How does an antibody grip a surface where greasy side chains sit among charges of both signs? That is the problem posed by this site on a Fur family transcriptional regulator from Siphonobacter. Its helices present tryptophan, leucine, isoleucine and tyrosine, while nearby loops carry arginines and aspartates. Covering the first group can mean stripping water from the second.

The target sequence: MMYKTESKDSKDTLSITERIRAYGTRHGIRHSPKRNAVAMVLEKATRAMDAEQVWLQLKQERVRISIGAVYLSLNWLVKAQLAQKKIREDRKAVFERM

The starting antibody Fv: VH: QVQLQESGPGLVKPSETLSLTCTVSGFSVSGNYWHWVRQAPGKGLEWLGVIRSDGNTNYNTPFTSRLTISVDTSKNQFSLKLSSVTAADTAVYYCARSHFFALDHWGQGTLVTVSS VL: EIVLTQSPDFQSVTPKEKVTITCRASQSVEKNLHWYQQKPDQSPKLLIKHTSTLESGIPSRFSGSGSGTDFTLTINSLEAEDAATYYCQQSDTPPYTFGQGTKLEIK

HC and LC mark the antibody's heavy and light chains, and numbering runs sequentially along each chain instead of following an antibody scheme. Each trial changes the best design so far, called the template, and is compared with it. All structures and outcomes here are computed predictions, not measurements.

## Trial 1: HC N32→D

What happens when an amide in CDR-H1 becomes an acid?

Result: HC N32→D is predicted to be very harmful. The asparagine only grazes target K92, and the variant cannot be placed reliably on the target. So faint a contact does not explain so large a loss.

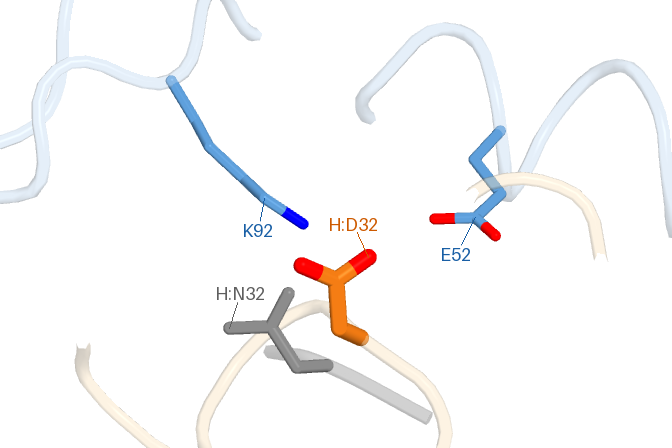
HC N32→D laid onto the template's pose near target E52 and K92, with the old side chain gray, the new one orange and target residues blue. The close-ups each come from a single predicted structure, whose polar contacts are dashed; the discussion ignores those that don't recur across predictions.

## Trial 2: LC E30→D

Does the length of this CDR-L1 acid matter?

Result: The modelled interface improves, and LC E30→D enters the template. Glutamate lies against target R64 and forms a salt bridge with it, while aspartate keeps only the bridge. The shorter side chain may give up less flexibility to make the same charge pair.

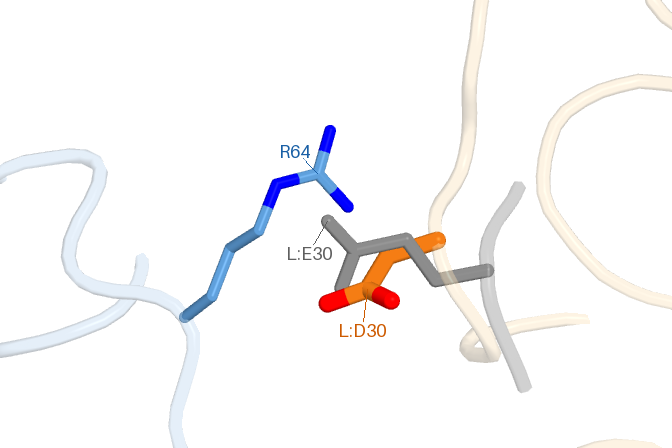
LC E30→D beside target R64.

## Trial 3: HC S98→I

How does a branched hydrophobic residue fare in place of a CDR-H3 serine?

Result: HC S98→I is expected to give a much weaker binder. Serine makes only glancing contact with target E52, and the variant has no dependable pose. Isoleucine might crowd the loop or the nearby acid.

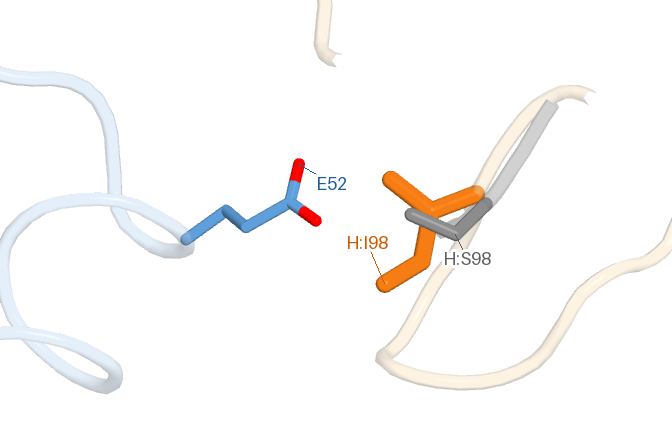
HC S98→I laid onto the template's pose near target E52.

## Trial 4: HC F101→H

Can a polar ring stand in for this CDR-H3 phenylalanine?

Result: With HC F101→H, the modelled interface deteriorates sharply. Phenylalanine rests on target L56, whereas the histidine variant finds no convincing placement. A leucine side chain offers the ring nitrogens no hydrogen bonds, which may account for the loss.

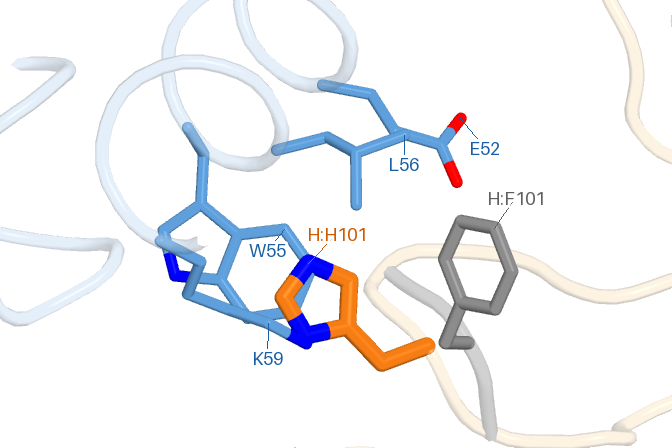
HC F101→H laid onto the template's pose among target E52, W55, L56 and K59.

## Trial 5: LC E55→D

What does shortening an acid do in CDR-L2?

Result: LC E55→D is predicted to be harmless but brings no gain, so the template keeps glutamate. Neither residue contacts the target consistently.

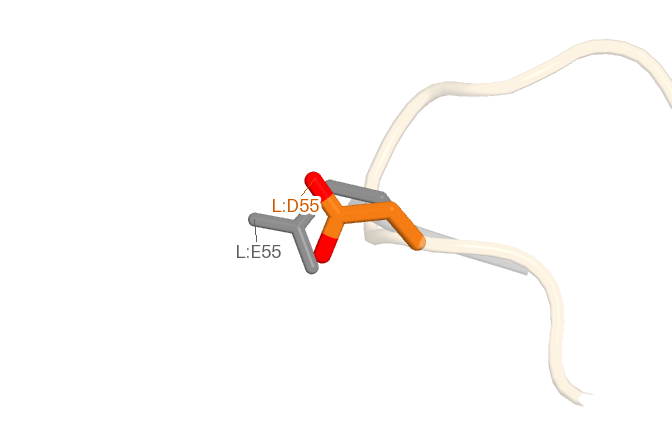
LC E55→D, with no target residue close enough to draw.

## Trial 6: HC F101→M

What if this CDR-H3 ring gives way to a flexible, nonpolar chain?

Result: HC F101→M is predicted to be helpful and is carried forward. Methionine packs against target L56, as phenylalanine does. Together with the histidine trial, this suggests that the position needs hydrophobicity more than a ring, and that a pliable chain fits the leucine better.

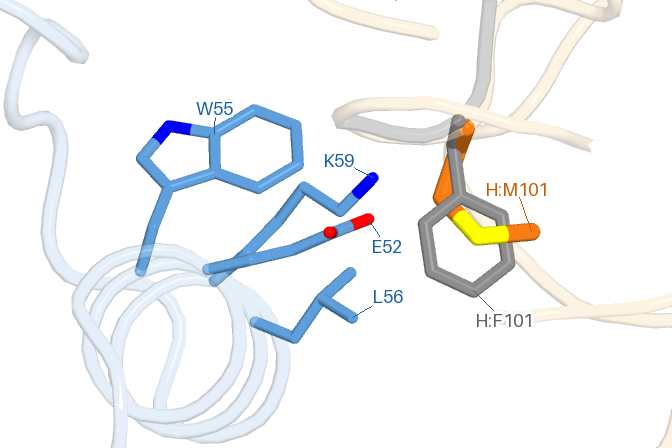
HC F101→M among target E52, W55, L56 and K59.

## Trial 7: HC G31→N

What comes of giving this CDR-H1 glycine a polar side chain?

Result: HC G31→N is inferior by the score. Glycine's backbone hydrogen bond to target K92 gives way to side-chain contact with K92 and hydrogen bonds to target R88 and D90. LC N32 also settles against target K59. The new contacts apparently fail to repay the loss of the backbone bond or of glycine's conformational freedom.

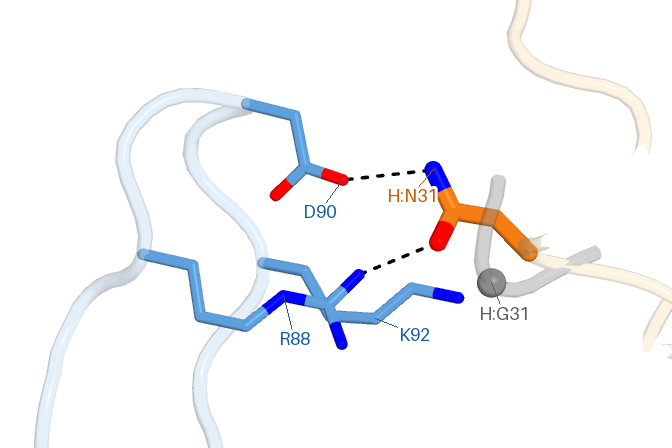
HC G31→N with target R88, D90 and K92.

## Trial 8: LC H50→M

How does methionine compare with a histidine ring in CDR-L2?

Result: The LC H50→M variant is expected to be a far weaker binder. In the template, histidine lies against both W55 and I67 of the target, but methionine keeps only W55. A flat, rigid ring may span these two hydrophobic residues in a way that a flexible chain cannot.

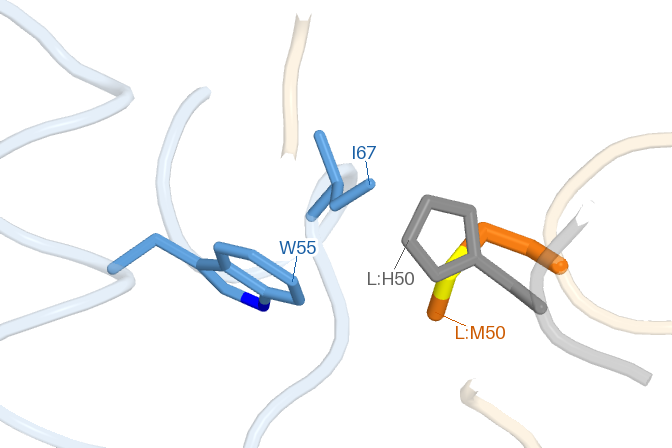
LC H50→M next to target W55 and I67.

## Trial 9: LC S91→Y

What follows when a small CDR-L3 residue becomes a large aromatic one?

Result: The modelled interface deteriorates with LC S91→Y. Serine makes a backbone hydrogen bond to target K59, and tyrosine loses it while leaning on target W55. The bulky ring may shift the loop out of bonding position, a cost that the added packing does not seem to cover.

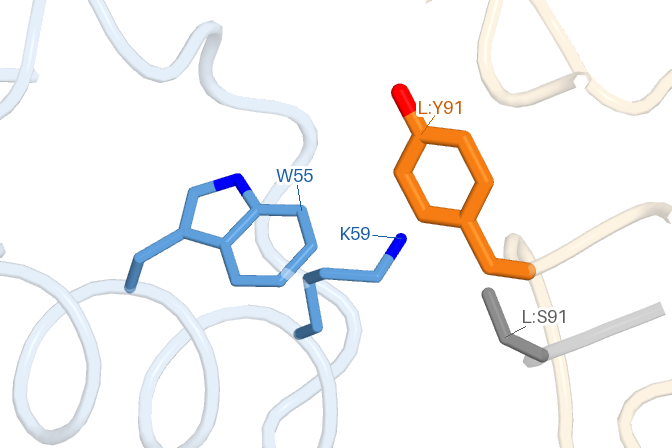
LC S91→Y with target W55 and K59.

## Trial 10: HC F100→H

Is histidine a match for the phenylalanine at this CDR-H3 position?

Result: HC F100→H is far inferior by the score. Phenylalanine nestles among target A51, E52, W55, I67 and Y71 and makes a backbone hydrogen bond to E52. With histidine, the model cannot settle on a trustworthy pose. A smaller, more polar ring probably fills this largely hydrophobic patch poorly.

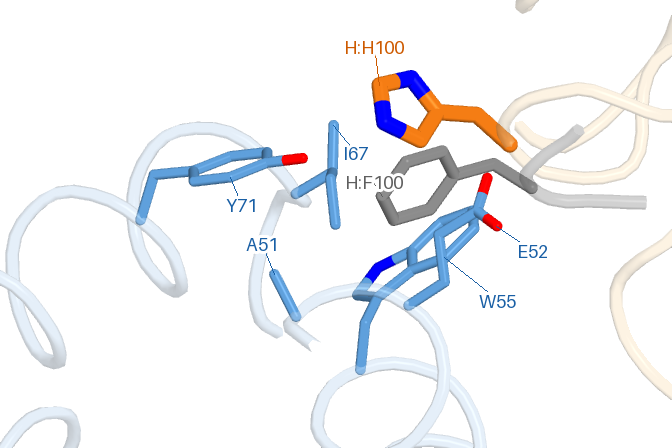
HC F100→H amid target A51, E52, W55, I67 and Y71.

## Trial 11: HC R52→L

What is the effect of trading a CDR-H2 charge for a hydrocarbon?

Result: HC R52→L is about level with the template by the score, and arginine stays. Arginine forms a salt bridge with target D50 and both hydrogen bonds to and lies against target Q53, though it also sits near the like charge of target R88. Leucine instead touches target L56, while HC S53 picks up a hydrogen bond to Q53. These gains, perhaps with relief from repulsion, appear to balance the losses.

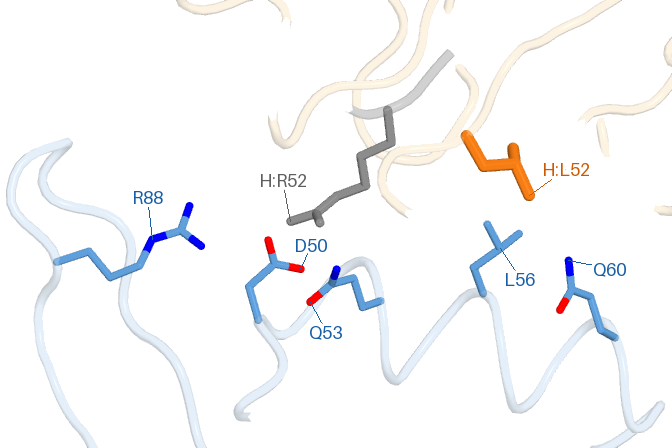
HC R52→L with target D50, Q53, L56, Q60 and R88.

## Trial 12: HC G55→E

What happens when a CDR-H2 glycine acquires an acidic side chain?

Result: HC G55→E is expected to give a stronger binder and joins the template. Glycine has no lasting contact with the target, whereas glutamate hydrogen bonds to target Q53. HC D54 gains a hydrogen bond to the same glutamine, and LC N32 comes to rest on target K59. The benefit may therefore reflect both the direct bond and a subtle reseating of the antibody.

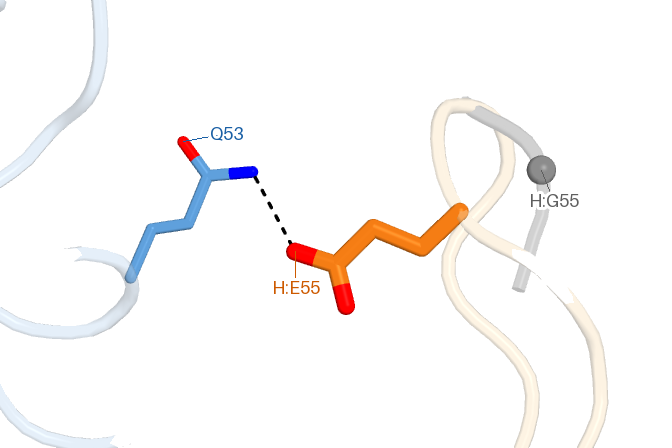
HC G55→E beside target Q53.

## Trial 13: HC R52→Q

In this updated loop, can a neutral amide take arginine's place?

Result: HC R52→Q is predicted to be severely harmful. Arginine engages target D50 and Q53, despite the nearby positive charge of target K92, while glutamine holds no consistent contact. HC S53 gains a hydrogen bond to Q53, but HC D54 and HC E55 lose theirs, and LC N32 leaves target K59. Arginine seems to help position its neighbours.

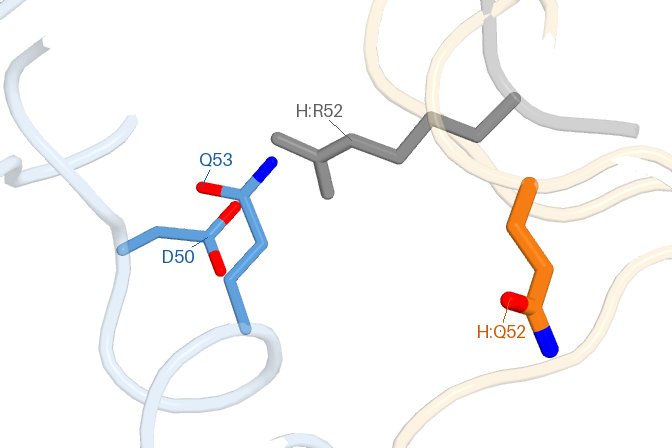
HC R52→Q near target D50 and Q53.

## Trial 14: HC R52→I

How does leucine's isomer fare at the same position?

Result: Under HC R52→I, the modelled interface deteriorates greatly. Arginine's bonds to target D50 and Q53 are given up, and no reliable pose emerges. Isoleucine branches closer to the backbone than leucine and may be unable to make the compensating contact with target L56. Leucine was tried before HC G55→E entered the template, however, so shape is not the only difference.

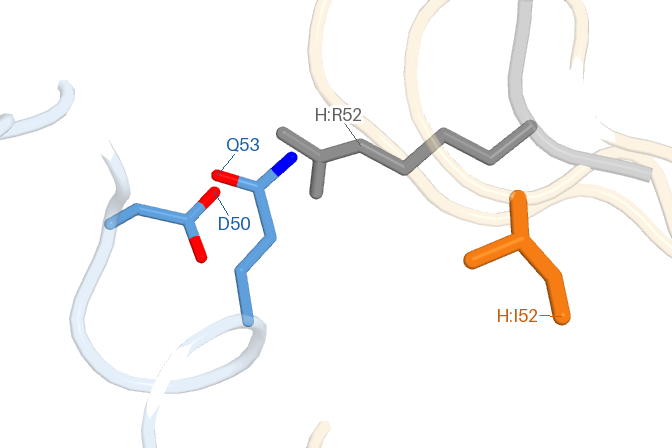
HC R52→I with target D50 and Q53.

## Trial 15: HC D54→G

What does removing an acidic side chain from CDR-H2 do?

Result: HC D54→G is predicted to be harmless, with no real advantage, so aspartate remains. Its hydrogen bond to target Q53 disappears, and glycine makes no regular contact in return. That bond looks dispensable, possibly because HC R52 and HC E55 also engage the glutamine.

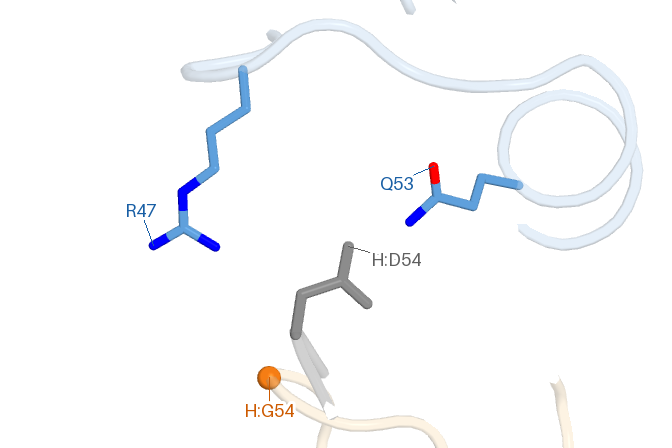
HC D54→G near target R47 and Q53.

## Trial 16: HC S53→Y

How does the same loop respond to an aromatic ring in place of serine?

Result: The modelled interface is essentially as good with HC S53→Y as without it, and the template is unchanged. Neither residue keeps in touch with the target. Next door, HC D54 exchanges its hydrogen bond to target Q53 for a salt bridge with target R47, apparently an even trade.

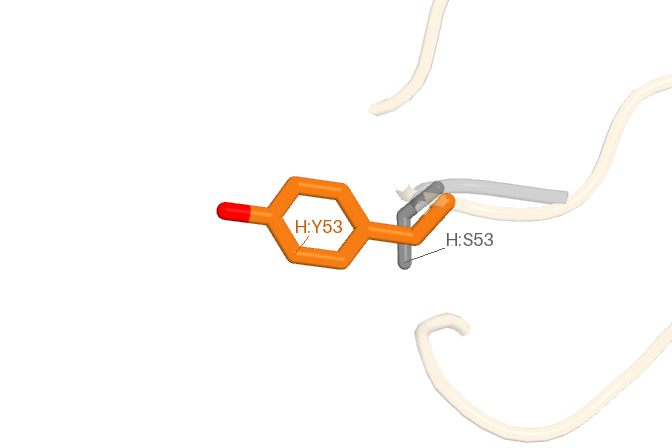
HC S53→Y, with no target residue near enough to show.

## Trial 17: HC R52→N

What does a short amide do in place of the CDR-H2 arginine?

Result: A much weaker binder is expected from HC R52→N. Asparagine keeps none of arginine's contacts with target D50 and Q53. As with glutamine, HC S53 bonds to Q53 while HC D54 and HC E55 let go, and LC N32 parts from target K59. Both amides seem to lack either arginine's charge pairing or leucine's hydrophobic alternative.

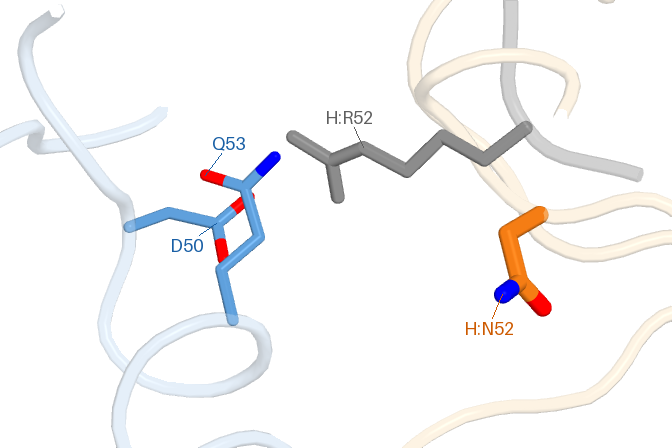
HC R52→N alongside target D50 and Q53.

## Trial 18: HC R52→S

And what of a small hydroxyl side chain there?

Result: By the score, HC R52→S is greatly inferior. Where arginine holds target D50 and Q53, serine has no stable partner. HC E55 loses its bond to Q53, LC N32 its contact with target K59, and LC D92 its salt bridge with target R62. Losses reaching into the light chain suggest that this position influences how the whole antibody sits.

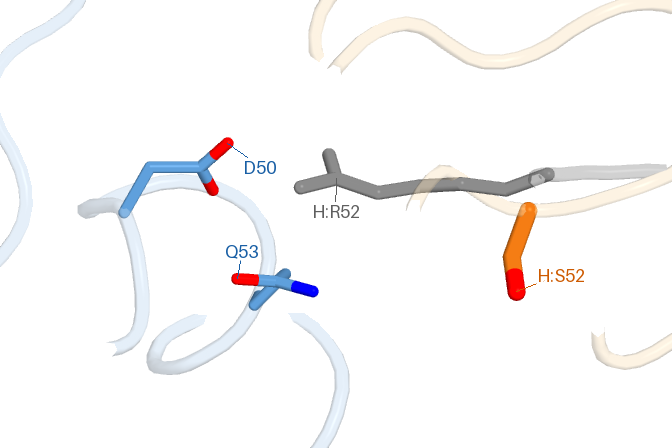
HC R52→S near target D50 and Q53.

## What this target wants

The best design overall carries LC E30→D / HC F101→M / HC G55→E. It is expected to be a much stronger binder than the starting antibody, and its interface is modelled with confidence.

Its sequence: VH: QVQLQESGPGLVKPSETLSLTCTVSGFSVSGNYWHWVRQAPGKGLEWLGVIRSDENTNYNTPFTSRLTISVDTSKNQFSLKLSSVTAADTAVYYCARSHFMALDHWGQGTLVTVSS VL: EIVLTQSPDFQSVTPKEKVTITCRASQSVDKNLHWYQQKPDQSPKLLIKHTSTLESGIPSRFSGSGSGTDFTLTINSLEAEDAATYYCQQSDTPPYTFGQGTKLEIK

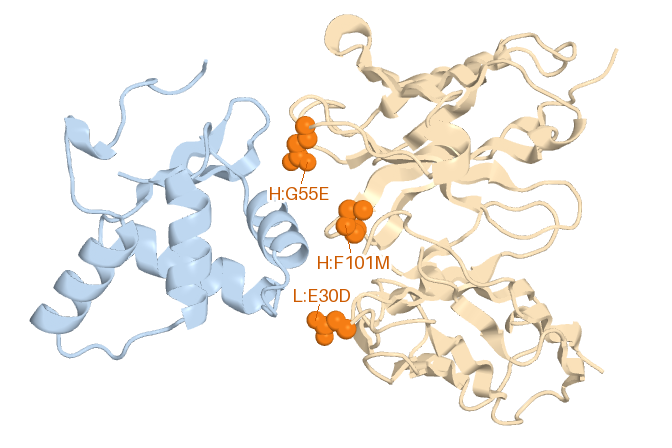
The whole final complex, with the target pale blue, the antibody pale orange and the side chains of LC D30, HC M101 and HC E55 as orange spheres.

The predictions favor a hydrophobic centre with closely matched shapes. Phenylalanine at HC 100 covers the patch around target W55, I67 and Y71, methionine at HC 101 joins HC Y33 on target L56, and the histidine ring at LC 50 spans target W55 and I67.

Around that centre, they favor complementary charges and hydrogen bonds. A short acid at LC 30 pairs with target R64, LC D92 and LC T93 engage target R62, and glutamate at HC 55 reaches target Q53. Arginine at HC 52 holds target D50 and Q53, and of its replacements only leucine keeps pace, in an earlier template. Glycine at HC 31 and serine at LC 91 preserve backbone hydrogen bonds to target K92 and K59. HC 53, HC 54 and LC 55 each tolerate the change tried there.

The predictions argue against histidine at HC 100 or HC 101, methionine at LC 50, and an amide, serine or isoleucine at HC 52. They also disfavor aspartate at HC 32 and the larger residues tried at HC 31, HC 98 and LC 91, even where the extra bulk brings new contacts.